Design review of a nanobody against a RelE/ParE family toxin

The target was a type II toxin-antitoxin system RelE/ParE family toxin from Alphaproteobacteria.

Target sequence: MAEYRLSAQAEAQIDKILDWSQEKFGDLARERCAALLVAAMEDVAEDPEQKSVSWKRTAFGSIGAYHISHSRRRVPDPPGPGGDPRHFLVFRIGHEGIVDILGFIHERMLFGRALGRIVSENRGDT

Starting nanobody, numbered sequentially along the chain: QVQLVESGGGLVQAGGSLRLSCAASGYTSSIYRMGWYRQAPGKERELVAGISLILGSIYYADSVKGRFTISRDNAKNTVYLQMNSLKPEDTAVYYCAARLISRLTYEYWGQGTQVTVSS

Every structure and outcome here reflects a computed view of the interface, and none was measured in a laboratory.

The first variant replaced S with F at binder position 57, where serine rested against target M1. It was predicted to leave the nanobody about as able to bind as before, so the starting design remained the current lead. The ring kept M1 and reached target E42 and E46, but a nonpolar group probably had little to gain beside those acids.

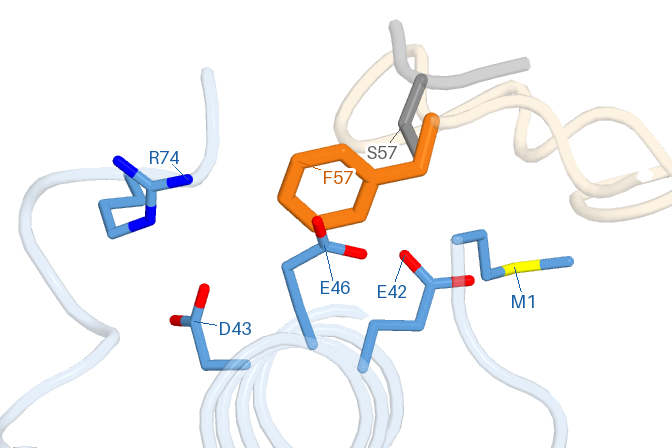
S to F at position 57, with the old side chain gray, the new one orange and target residues, including M1, E42 and E46, blue. The close-ups each come from a single predicted structure, whose polar contacts are dashed; the discussion ignores those that don't recur across predictions.

The next variant combined Y to M at position 32 with S to N at position 57, residues that had touched target V38 and M1, respectively. Predicted binding was worse than that of the current lead. The variant could not be placed reliably on the target, and neither replacement could be blamed alone.

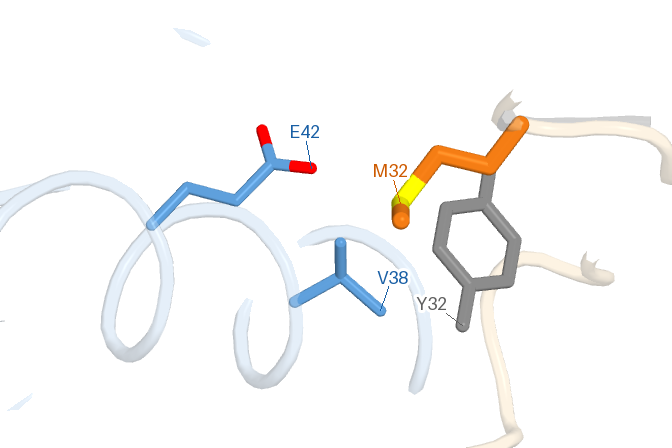
Y to M at position 32, overlaid on the earlier pose beside target V38 and E42.

S to K at position 52 came with L to A at position 104. Binder S52 had hydrogen-bonded to target E42, while L104 lay against target I14, L18, A34, L37 and V38. The modelled hold was looser, with no dependable pose. Losing the serine's hydrogen bond or uncovering the hydrophobic patch could each have contributed.

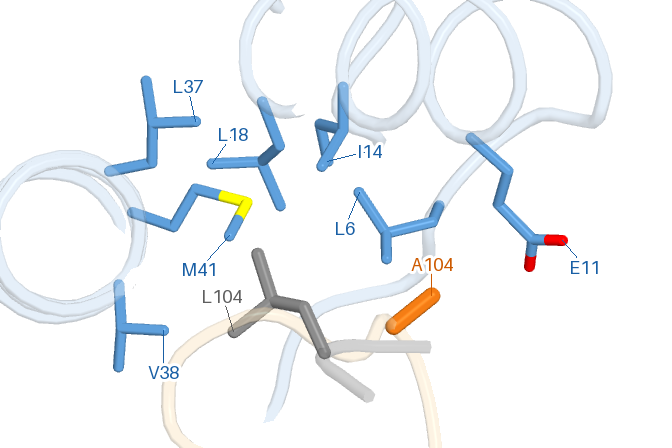
L to A at position 104, overlaid on the earlier pose near target I14, L18, L37 and V38.

L to Y at position 104 changed only the leucine on that hydrophobic patch. All told, this variant was expected to bind more weakly. Its placement was uncertain, but a rigid ring with a polar tip may have fitted poorly where leucine had nestled.

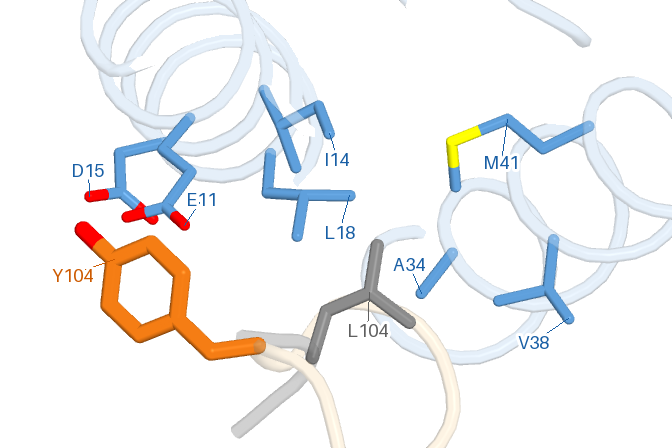
L to Y at position 104, superimposed on the earlier pose near target I14, D15, L18 and V38.

Another variant joined G to S at position 50, I to F at position 101 and L to F at position 104. Binder G50 had grazed target M1, I101 had met target E31 and A34, and L104 had covered the hydrophobic patch. The computed interaction lost strength against the current lead. No trustworthy pose emerged; the added rings may have crowded the binder's CDR3 loop, though the replacements' effects could not be separated.

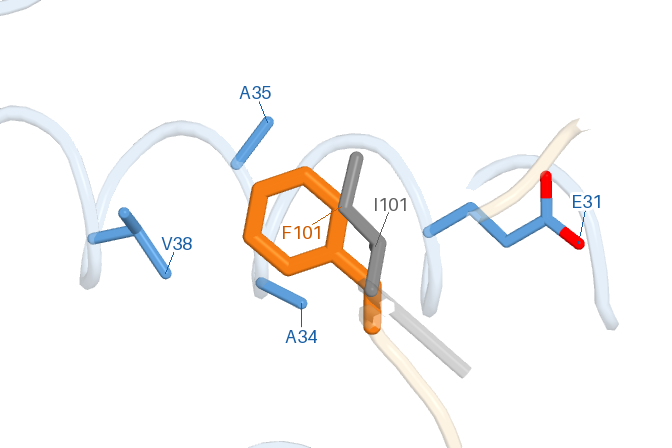
I to F at position 101, overlaid on the earlier pose near target E31, A34, A35 and V38.

Y to L at position 32, Y to F at position 59 and L to F at position 104 were then tried together. The original residues had touched the target at V38, M1 and the hydrophobic patch, respectively. The variant was predicted to leave the nanobody less able to bind. Its contacts were unresolved, and the loss could not be traced to one position.

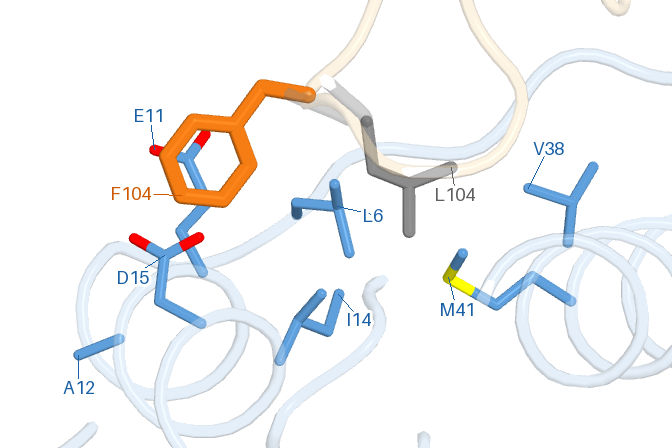
L to F at position 104, set on the earlier pose near target E11, I14, V38 and M41.

Y to F at position 32 removed just the hydroxyl from the tyrosine lying against target V38. Modelled binding fell below that of the current lead, and the pose was unsettled. This suggested that the hydroxyl mattered, although the tyrosine's packing contact did not explain why.

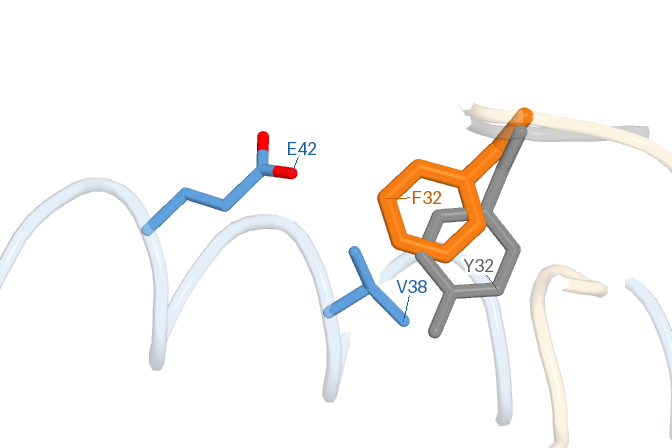
Y to F at position 32, superimposed on the earlier pose beside target V38 and E42.

I to V at position 58 shortened a residue whose backbone hydrogen-bonded to the backbone of target M1. The predicted hold was neither tighter nor looser, and the replacement was not kept. The bond persisted, presumably because it depended little on the side chain.

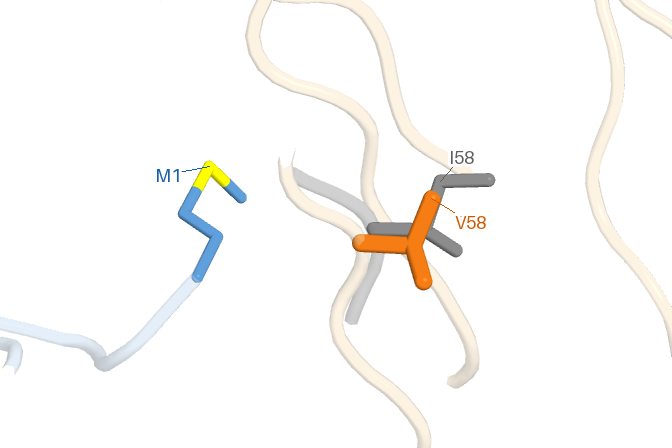
I to V at position 58, with target M1.

Y to D at position 32 put a short acid in place of the ring against target V38. Overall, the variant was computed to bind more weakly. It had no reliable pose, but aspartate would be a poor partner for valine. With methionine, leucine and phenylalanine also appearing in weaker variants, the position seemed to prefer the whole tyrosine.

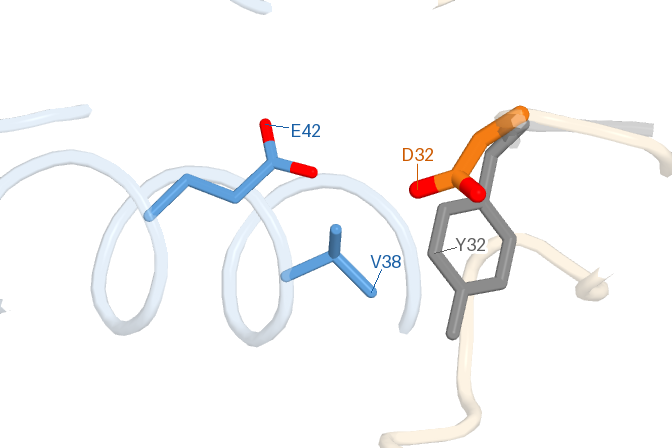
Y to D at position 32, overlaid on the earlier pose beside target V38 and E42.

T to Y at position 105 enlarged a residue that touched target E11. The modelled interaction roughly kept the strength of the current lead, which stayed unchanged. Tyrosine retained E11 and added packing and a hydrogen bond to target D15. The cost of drawing those polar groups out of water may have offset the gain.

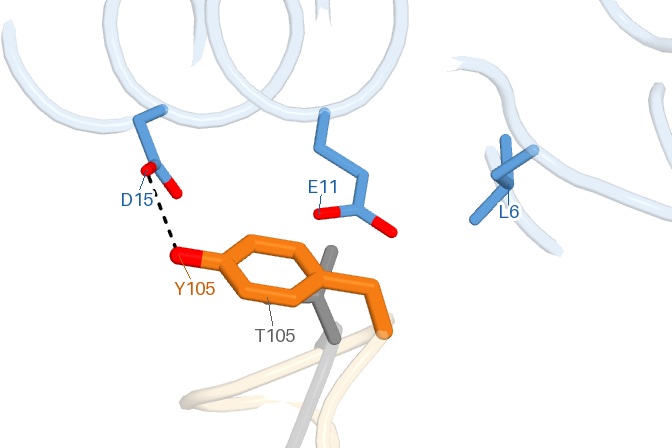
T to Y at position 105, with target L6, E11 and D15.

L to F at position 104 was next tried alone, at the patch around target I14 and V38. It was expected to leave the nanobody less able to bind, and no clear pose was found. Since phenylalanine shared tyrosine's result without its hydroxyl, ring size or shape was a likelier problem than polarity.

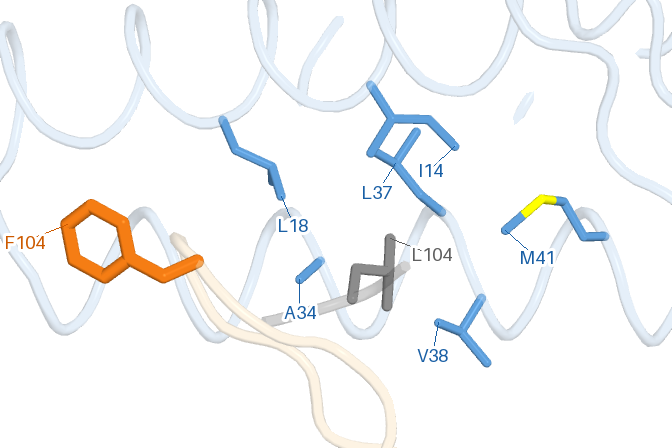
L to F at position 104, set on the earlier pose near target I14, L18, A34, L37 and V38.

S to T at position 57 added a methyl group to the serine against target M1. Predicted binding was on par with that of the current lead, so serine stayed. Threonine only brushed M1. Together with the phenylalanine result, this suggested that little depended on this side chain.

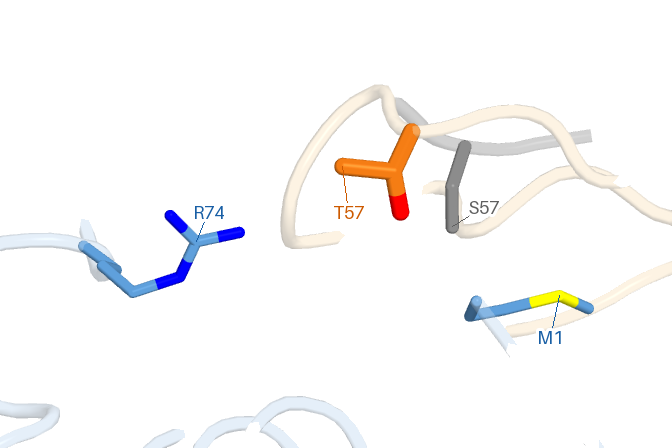
S to T at position 57, with target M1 and R74.

I to L at position 101 moved a branch in the side chain that touched target E31 and A34. The computed hold was tighter, and this variant became the current lead. Leucine lay against target A34 and A35, while binder I54 gained contact with target A39. Trading a charged neighbor for alanine probably suited the nonpolar side chain and may have helped the nanobody settle along the helix.

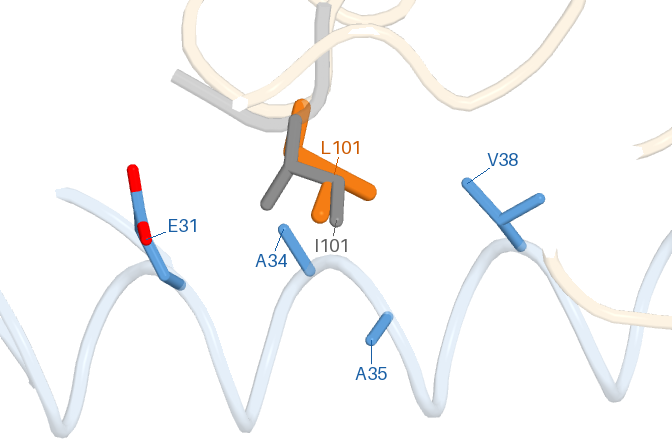
I to L at position 101, with target E31, A34, A35 and V38.

On that background, S to P at position 30 was paired with R to K at position 103. Binder S30 had only skimmed target E31, and R103 had no consistent partner. Taken together, the replacements were predicted to strengthen binding, and both were carried forward. Proline sat against E31, while lysine likewise lacked a lasting contact in this variant. Proline may have stiffened the CDR1 loop in a useful shape, but neither replacement was tested alone.

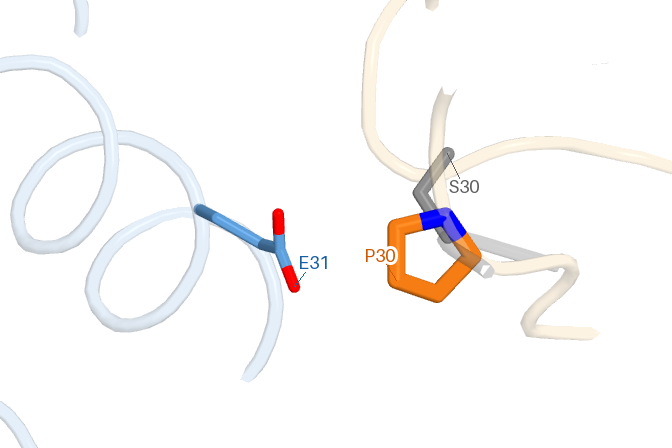
S to P at position 30, with target E31.

R to L at position 33 removed the charge from a residue lying against target M1. The predicted interaction was weaker than that of the current lead, so arginine stayed. Leucine still touched M1, but binder I54 lost target A39. Arginine's reach or charge may have helped orient the nanobody on this acidic surface.

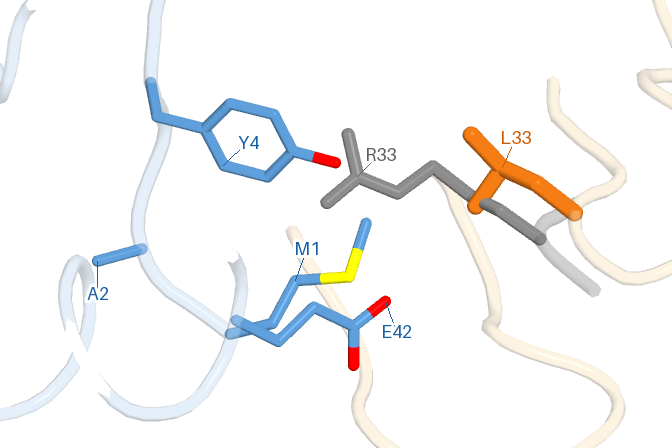
R to L at position 33, with target M1, A2, Y4 and E42.

T to S at position 105 trimmed a residue that by then touched target L6 and E11. The variant was modelled as better able to bind and became the current lead. Serine kept E11 and gave up L6, which did not by itself explain the gain. Its hydroxyl may have turned more freely toward the acid, though size alone was an unlikely cause, since tyrosine had been tolerated earlier.

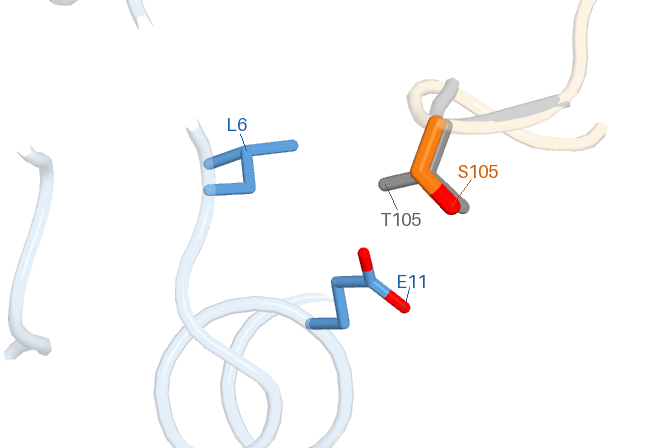
T to S at position 105, with target L6 and E11.

R to G at position 99 accompanied L to V at position 104. Binder R99 had no persistent target contact, and L104 now rested on target I14 and V38. Computed binding was worse than that of the current lead, and the pair was dropped. Valine reached only V38, and glycine found no steady partner. The shorter reach was a plausible cause, but glycine could also have loosened the loop.

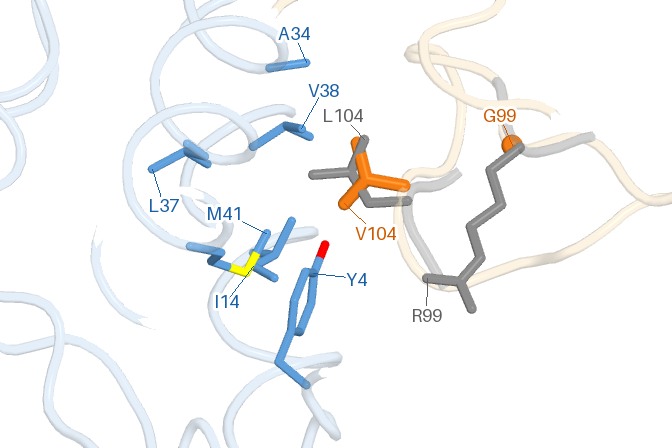
L to V at position 104 and R to G at position 99, with target residues including I14, A34 and V38.

I to Q at position 51, L to S at position 55 and I to L at position 58 were combined in CDR2. Binder I51 had lightly touched target M1, L55 had lain against target A39, E42 and R74, and I58 had made the backbone bond to M1. The predicted hold tightened, and all three entered the current lead. S55 hydrogen-bonded to target E42, while Q51 and L58 kept their predecessors' contacts. Binder I54 picked up target V38, and binder L47 lost target E3. Serine plausibly suited the charged surroundings better than leucine, but the credit belonged to the set.

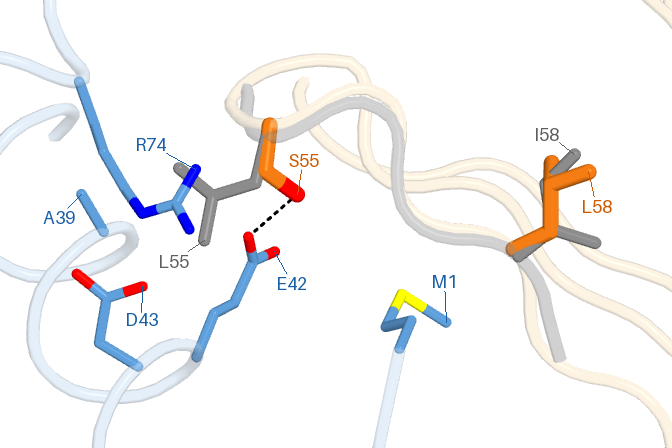
L to S at position 55 and I to L at position 58, with target M1, A39, E42, D43 and R74.

That variant was the best overall and was predicted to bind far better than the start, with moderate confidence in its modelled interface. It carried the new residues P30, Q51, S55, L58, L101, K103 and S105.

Final sequence: QVQLVESGGGLVQAGGSLRLSCAASGYTSPIYRMGWYRQAPGKERELVAGQSLISGSLYYADSVKGRFTISRDNAKNTVYLQMNSLKPEDTAVYYCAARLLSKLSYEYWGQGTQVTVSS

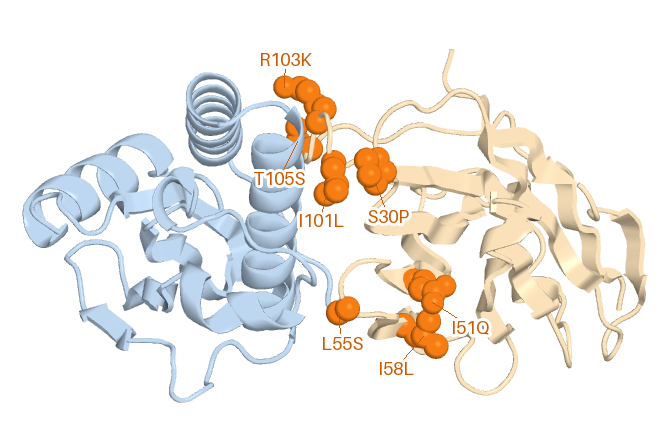
The whole final complex, with the target pale blue, the binder pale orange and side chains that differ from the start as orange spheres.

The predictions favored a binder that covered the nonpolar parts of the target's helices with well-fitted side chains: L104 on target I14 and V38, L101 on target A34 and A35, and Y32 on target V38. Binder I54, never varied, extended that cover over target A35, V38 and A39.

Around this center, the favored design met the target's acids with small hydroxyl-bearing or positive side chains. Binder S52 and S55 hydrogen-bonded to target E42, and S105 to target E11, while binder R33 and K103 formed salt bridges with target E3 and D15, respectively. Target M1 was held by the backbone of binder L58 and flanked by binder R33, S52, S57 and Y59. P30, Q51, S55, L58 and K103 were supported only as parts of combinations.

The predictions argued against aromatic rings at binder position 104 and, less directly, against shorter residues there. They also disfavored giving up Y32, even for phenylalanine, and exchanging R33 for leucine. Larger rings at binder positions 57 and 105 added contacts without improving predicted binding, so shape and chemical match appeared to matter more than extra reach.